Changing a nanobody against a streptococcal GTP cyclohydrolase

The target is GTP cyclohydrolase from Streptococcaceae, possibly a single domain of it: MAFEQTNGRYASFGVVTSLPGEVIDSFWYVIDHYLKGVIPLKSVIRFSIKNRRGKITLVFSQEGYKNVLAVDLSSRFDPFYPSTILVMDKQGKETITLPDEVTLL

The starting binder is a nanobody, numbered sequentially along its chain: EVQLVESGGGLVQPGGSLRLSCAASGYTFSINVMGWYRQAPGKGREFVAAINRGGGTLYADSVKGRFTISRDNSKNTVYLQMNSLRAEDTAVYYCAAQTEDDPYKAYWGQGTQVTVSS

Here is the predicted structure of the unmutated complex.
Amino acid sequence: MAFEQTNGRYASFGVVTSLPGEVIDSFWYVIDHYLKGVIPLKSVIRFSIKNRRGKITLVFSQEGYKNVLAVDLSSRFDPFYPSTILVMDKQGKETITLPDEVTLL
Amino acid sequence: EVQLVESGGGLVQPGGSLRLSCAASGYTFSINVMGWYRQAPGKGREFVAAINRGGGTLYADSVKGRFTISRDNSKNTVYLQMNSLRAEDTAVYYCAAQTEDDPYKAYWGQGTQVTVSS
């Protein structure tokens, strides 16, 4: 299972230039407190950033898992935020990235 | 502290070309990715292009085939060659960079104006 042993946490260029640090930290909070140890996580997991009454809702999904998990944040939604975020674990190197940033990683 | 200085903006006719430059200084760690955003009046900031140290590139769909990003690692300078310019390319163009030492910080330039007008 992925995300079991964290050796470092990183954000891609597109993530650091498009999301504030508190929103980036919220992804790690959701992984650590809602997902890790509860759901058998794969090495690539997906979040959608949704608007719910002006605040962010993070919607988790991954391949082969039919249920979704939604977590409401206190952070304000911004329509210029990316709509889709990937989080990848490569042997403990955990990276938040945009779907089309593979060529930059 | 990392500083980014853009240059090369100006007024150009539709179909024309401009080359933007962005020079980085004050870094104590390697600069991983450099790139360009643009912002037109009354609009949000829009991604344009980025390049990593190894030469991997990413472009916004709206500029593919017209814009080329390149990088001189010995000078830590990124370039944006803009060809076949259109009125909708009019914006302030901002350079941005990510260093290896801080995974949550981006550095930004002050911007350079590009105006495409007949």
């Amino acid at each position: 299972m992925a995300f079991e042993q964290t050796n470092g946490r990183y954000a891609s260029f597109g993530v650091v230039t498009s999301l504030p640090g508190e929103v980036i930290d919220s992804f790690w909070y959701v992984i650590d407190h809602y997902l890790k140890g509860v759901i058998p996580l794969k090495s690539v997991i997906r979040f959608s950033i949704k608007n719910r009454r002006g605040k962010i809702t993070l919607v988790f999904s991954q391949e082969g898992y039919k249920n979704v998990l939604a977590v409401d944040l206190s952070s304000r939604f911004d329509p210029f935020y990316p709509s889709t975020i990937l989080v990848m674990d490569k042997q403990g190197k955990e990276t938040i990235t945009l779907p089309d940033e593979v060529t930059l990683l | 502290e990392v500083q980014l200085v853009e240059s090369g903006g100006g007024l150009v006719q539709p179909g024309g070309s401009l080359r933007l430059s962005c020079a980085a200084s004050g870094y104590t760690f390697s600069i991983n990715v450099m790139g360009w955003y643009r912002q037109a009046p009354g609009k949000g900031r829009e991604f344009v292009a980025a390049i990593n140290r190894g030469g991997g590139t990413l472009y916004a769909d709206s500029v593919k085939g017209r814009f080329t990003i390149s990088r001189d690692n010995s000078k830590n300078t990124v370039y944006l060659q803009m060809n076949s310019l259109r009125a909708e390319d009019t914006a302030v163009y901002y350079c941005a960079a990510q260093t290896e030492d801080d995974p949550y910080k981006a550095y930004w330039g002050q911007g350079t104006q590009v105006t495409v007008s007949s």

All structures and binding effects here are model predictions, and experiments might show something different.

The first candidate carries L58->I in the binder's CDR2, where the leucine rests against the target's D100, E101 and L104. The swap is predicted to be damaging. The model cannot place this binder with confidence, so there are no new contacts to read. Isoleucine branches closer to the backbone than leucine, and that shape may suit the site less well.

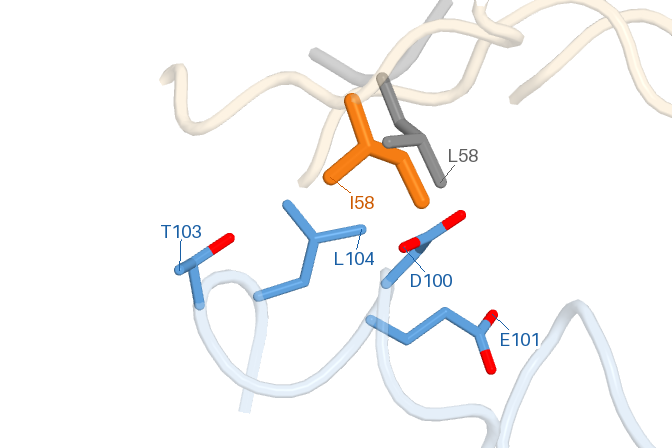
L58->I beside the target's D100, E101, T103 and L104, with the old side chain gray, the new one orange and target residues blue. The close-ups each come from a single predicted structure, whose polar contacts are dashed; some don't hold up in repeat predictions, and the text doesn't count them.

Next comes A96->Y in CDR3, replacing an alanine that lies against the target's F13. By the model, this candidate is far less likely to bind than the starting sequence, which remains the working design. No reliable pose emerges. A plausible reading is that a tyrosine ring takes up space that F13 needs.

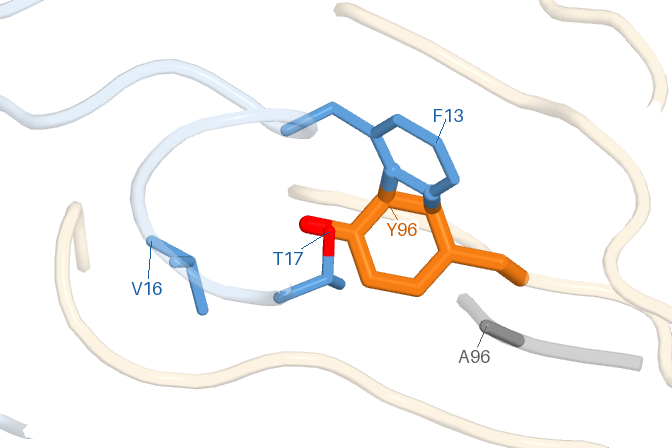
A96->Y with the target's F13, V16 and T17.

G35->S adds a side chain to a CDR1 glycine that only grazes the target's F13. The change is predicted to be severely damaging, and the binder's placement is again uncertain. Glycine may be leaving room for the target's ring, or for the binder's own neighboring side chains.

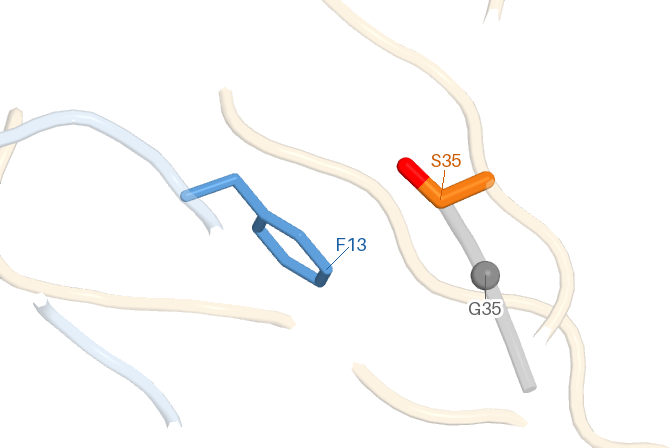
G35->S near the target's F13.

T57->K + L58->I alters adjacent CDR2 residues. The backbone of T57 hydrogen-bonds to the target's T103, while L58 meets its D100, E101 and L104. This pair is less likely to bind, by the model. I58 keeps the leucine's partners and the binder's Y104 gains contact with the target's Y10, but K57 merely brushes T103 and L104. Both its backbone bond and the one from the binder's N52 to T103 disappear. Since I58 is unfavorable alone, the lysine's share is unclear.

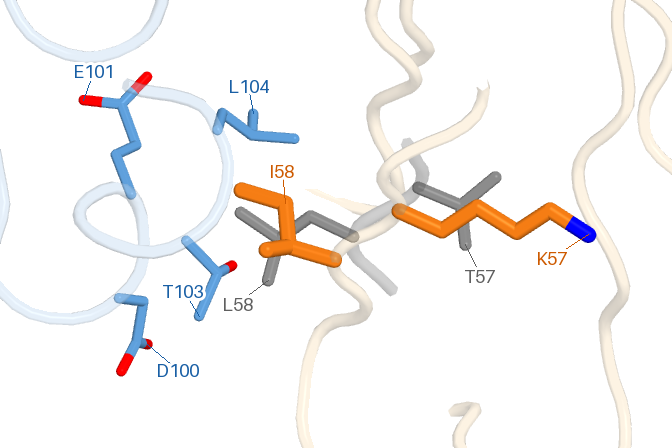
T57->K + L58->I facing the target's D100, E101, T103 and L104.

In G56->Y, a CDR2 glycine in faint contact with the target's T103 and L104 becomes aromatic. The prediction is that the swap is damaging. The ring adds no firmer contact, and the binder's N52 and T57 lose their hydrogen bonds to T103. The loop may rely on backbone angles that glycine adopts most easily.

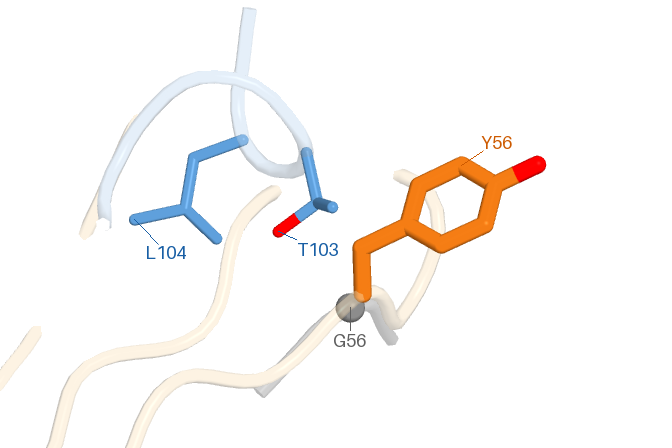
G56->Y near the target's T103 and L104.

A96->L puts an aliphatic side chain in place of the CDR3 alanine touching the target's F13. The model rates this candidate less likely to bind. Leucine still meets F13, but the binder's Q98 and A106 come away from the target's V16. With tyrosine faring worse still, the likely lesson is that bulk here props the surfaces apart.

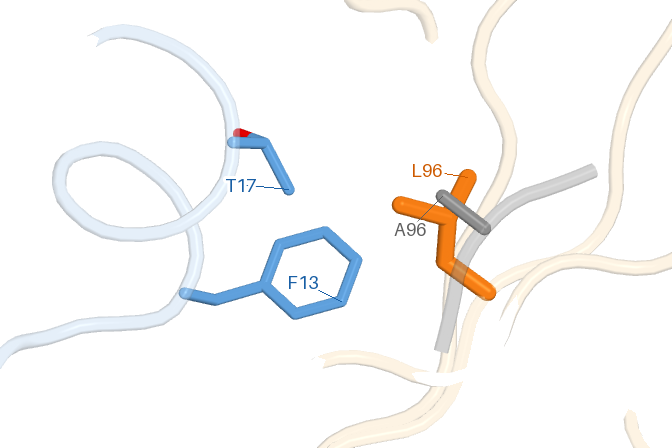
A96->L with the target's F13 and T17.

The following candidate combines V33->I + I51->G. V33 in CDR1 sits against the target's F13, and I51 in CDR2 just reaches its L104. Together the swaps are predicted to be damaging. I33 retains F13, G51 has no lasting target contact, and the bonds from the binder's N52 and T57 to the target's T103 are lost. Removing the isoleucine may loosen the base of CDR2, although neither swap is isolated.

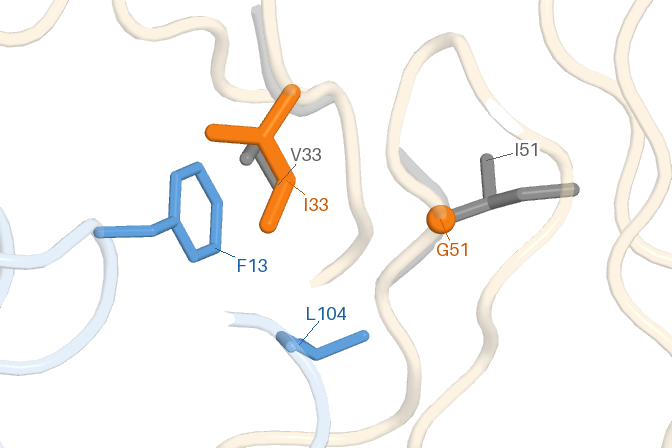
V33->I + I51->G with the target's F13 and L104.

A50->E introduces an acid in CDR2, where the alanine touches only the target's F13. It is predicted to be strongly advantageous and becomes part of the working design. The longer side chain keeps F13 and extends to the target's E101 and L104, so it probably fills space that alanine leaves empty. The contacts do not fully explain the gain, since E50 lies near the like charge of E101 and the binder's L58 loses the target's L104. The N52 and T57 bonds to the target's T103 also vanish, suggesting that they are dispensable.

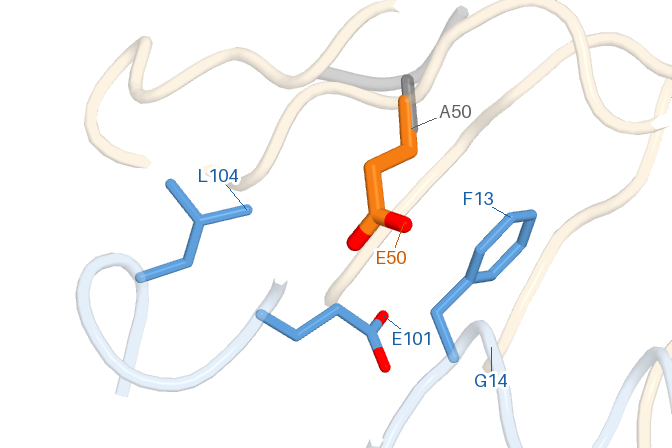
A50->E among the target's F13, G14, E101 and L104.

P103->S changes a CDR3 proline that leans on the target's Y10. By the model, the candidate is more likely to bind, and the serine is carried forward alongside E50. S103 keeps Y10, adds contact with the target's A11 and hydrogen-bonds to that residue's backbone. The binder's Y104 now meets Y10 as well. Exposed backbone along a strand offers polar groups to pair with, and serine can probably use them where proline, with no hydrogen-bond donor, cannot.

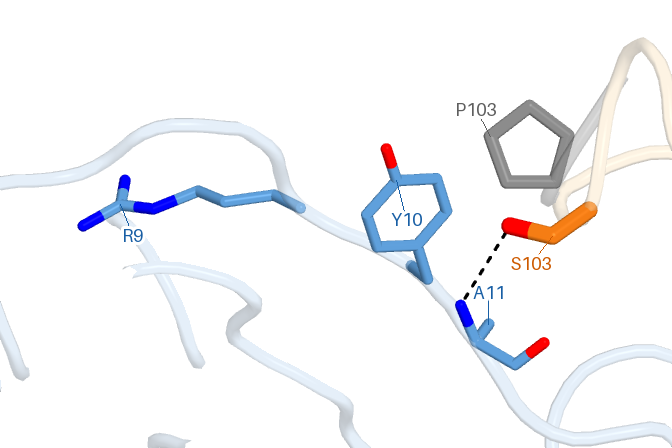
P103->S beside the target's R9, Y10 and A11.

T57->I + L58->T returns to CDR2, where T57 now just skims the target's L104 and L58 rests on its D100. The combination is predicted to be very damaging. I57 remains as peripheral as the threonine, while T58 only grazes D100 and L104. The shorter side chain at 58 may fall short of the target, though the swap at 57 could also contribute.

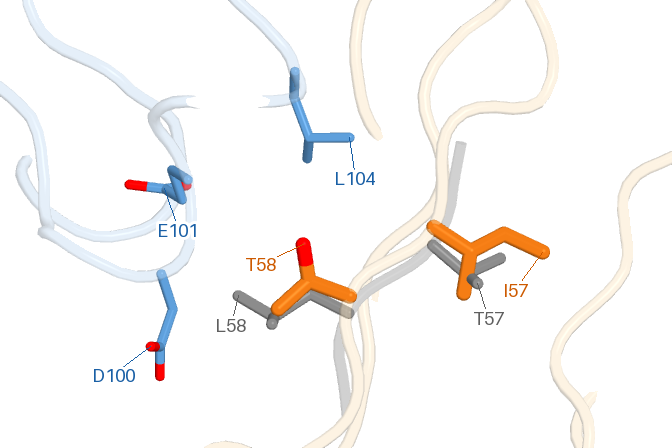
T57->I + L58->T near the target's D100, E101 and L104.

N32->D + M34->Y modifies CDR1. N32 has no persistent target contact, and M34 only brushes the target's F13. The pair is predicted to be advantageous, so both swaps join the working design. The new residues engage the target no more than the old ones, but the binder's Y104 gains a hydrogen bond to the backbone of the target's Y10. An indirect adjustment of CDR3 is possible, and neither swap can be credited separately.

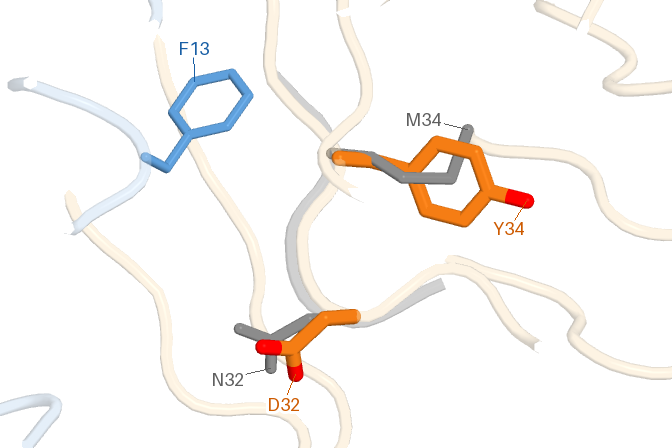
N32->D + M34->Y with the target's F13.

L58->K places a positive charge where the CDR2 leucine meets the target's acidic D100 and E101. This candidate is less likely to bind, by the model. Lysine keeps contact with D100, loses E101 and forms no salt bridge. As with the other replacements at 58, leucine's particular nonpolar shape seems to be missed, and opposite charge does not make up for it.

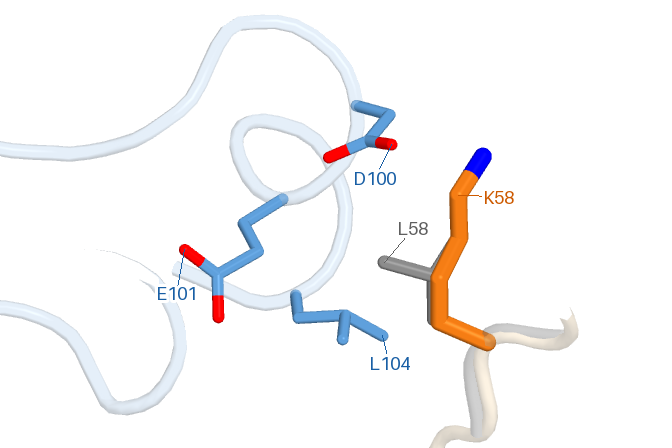
L58->K facing the target's D100, E101 and L104.

E50->A + S103->P restores two starting residues while keeping D32 and Y34. The binder's E50 spans the target's F13, E101 and L104, and its S103 touches Y10 and bonds to the backbone of A11. The double reversal is predicted to be highly damaging. A50 reaches only F13, P103 keeps Y10 without the A11 bond, and the binder's Y104 loses its bond to the Y10 backbone. The CDR1 changes apparently cannot compensate for these losses.

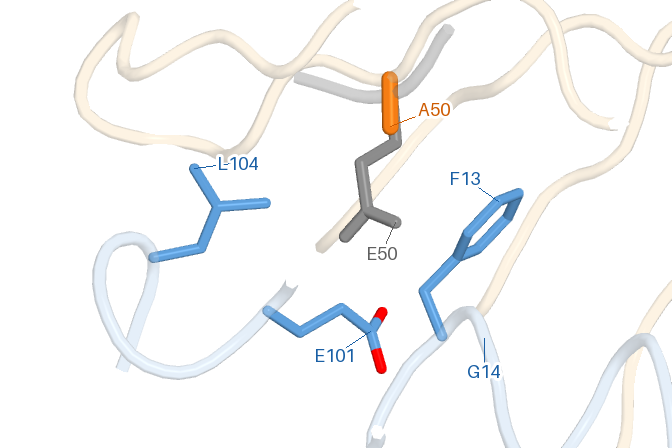
The E50->A swap of this pair, with the target's F13, G14, E101 and L104.

S103->V substitutes a small nonpolar residue for the CDR3 serine that contacts the target's Y10 and bonds to A11. The model finds the swap damaging. Valine holds on to Y10 but makes no A11 bond. The binder's Y104 also loses its contact with the target's R9 and its bonds to the R9 and Y10 backbones. The hydroxyl may therefore help seat this whole stretch of loop against the strand.

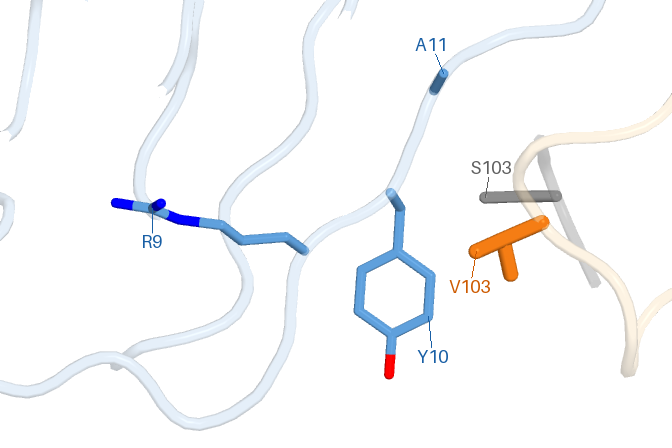
S103->V beside the target's R9, Y10 and A11.

S103->P, made alone, replaces the same serine with its Y10 contact and A11 bond. The result is less likely to bind, by the model. Proline touches only Y10, and the binder's Y104 suffers the same losses as with valine, although its A106 gains the target's T17. The setback is smaller than when E50 is also reversed, which suggests that the glutamate makes its own contribution.

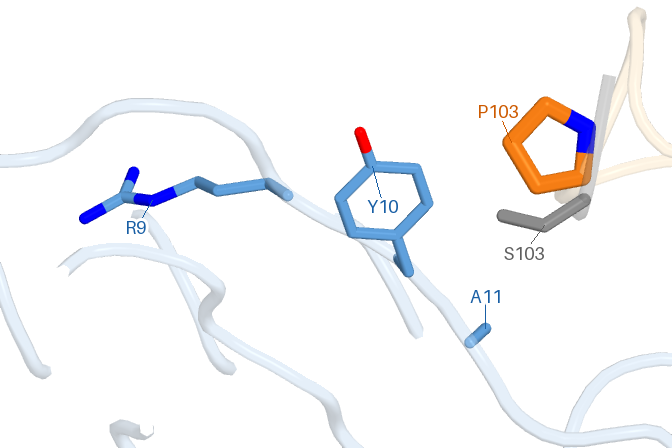
S103->P beside the target's R9, Y10 and A11.

V33->T puts a hydroxyl on the CDR1 side chain that abuts the target's F13. The swap is predicted to be tolerated, with no real gain, and the working design keeps valine. Threonine preserves the F13 contact, probably because the two residues have nearly the same size and branching.

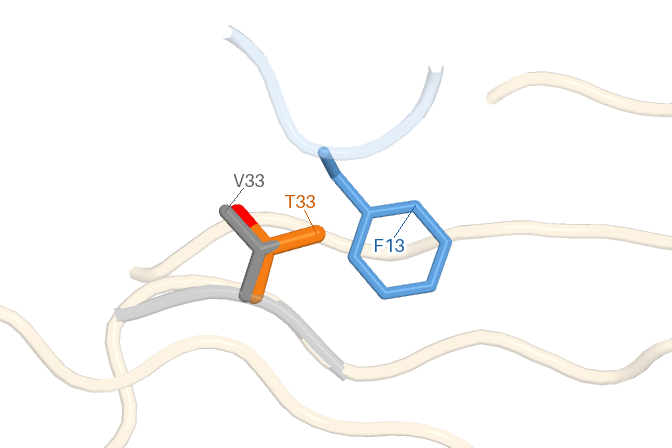
V33->T against the target's F13.

S103->T adds a methyl group to the CDR3 serine lying against the target's Y10 and bonded to A11. The model finds it about as likely to bind as the working design, which retains serine. Threonine touches both Y10 and A11 and keeps the backbone bond. Because the similarly shaped valine fares worse, the hydroxyl appears to be the feature that matters.

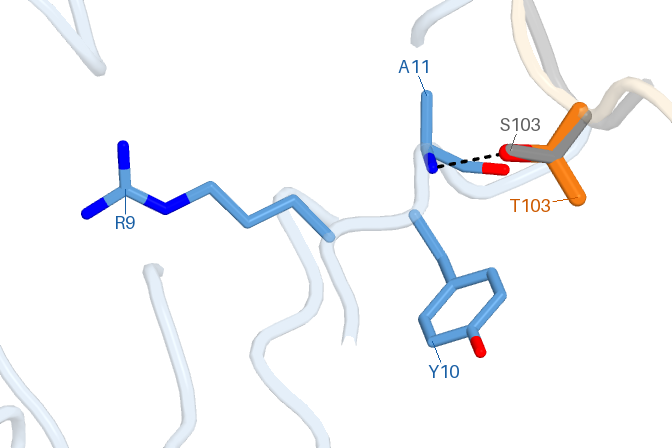
S103->T beside the target's R9, Y10 and A11.

The best design overall carries N32->D + M34->Y + A50->E + P103->S. It has a confidently modelled interface and is predicted to be far more likely to bind than the start. Its sequence is: EVQLVESGGGLVQPGGSLRLSCAASGYTFSIDVYGWYRQAPGKGREFVAEINRGGGTLYADSVKGRFTISRDNSKNTVYLQMNSLRAEDTAVYYCAAQTEDDSYKAYWGQGTQVTVSS

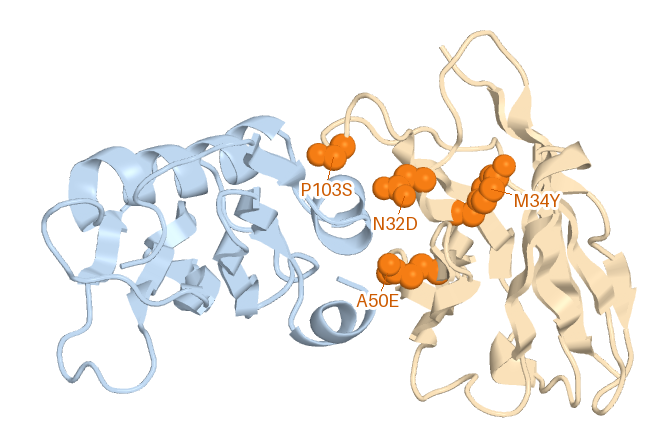
The final complex, with the target pale blue, the binder pale orange and side chains that differ from the start as orange spheres.

The predictions favor a close, uncrowded fit around the target's helical F13, which the binder's V33, Y37, E50, A96 and Q98 surround. They favor glycine at 35, alanine at 96 and a small branched residue, valine or threonine, at 33. Glutamate is preferred to alanine at 50, where it also reaches the target's E101 and L104, and leucine is preferred at 58 against D100 and E101. Nearby, the binder's Y37 and R45 hydrogen-bond to the target's T17, W108 rests against it, and A106 meets V16, although these positions remain untested.

Along the target's R9 to A11 strand, the model favors backbone hydrogen bonds, with serine or threonine at binder position 103. The binder's Q98 and Y104, also untested, add bonds to this strand, and Y104 further touches the target's I24 and bonds to its W28. D32 and Y34 are supported only as a pair. The predictions argue against added bulk at 35, 56 or 96, against isoleucine or lysine at 58, and against proline or valine at 103.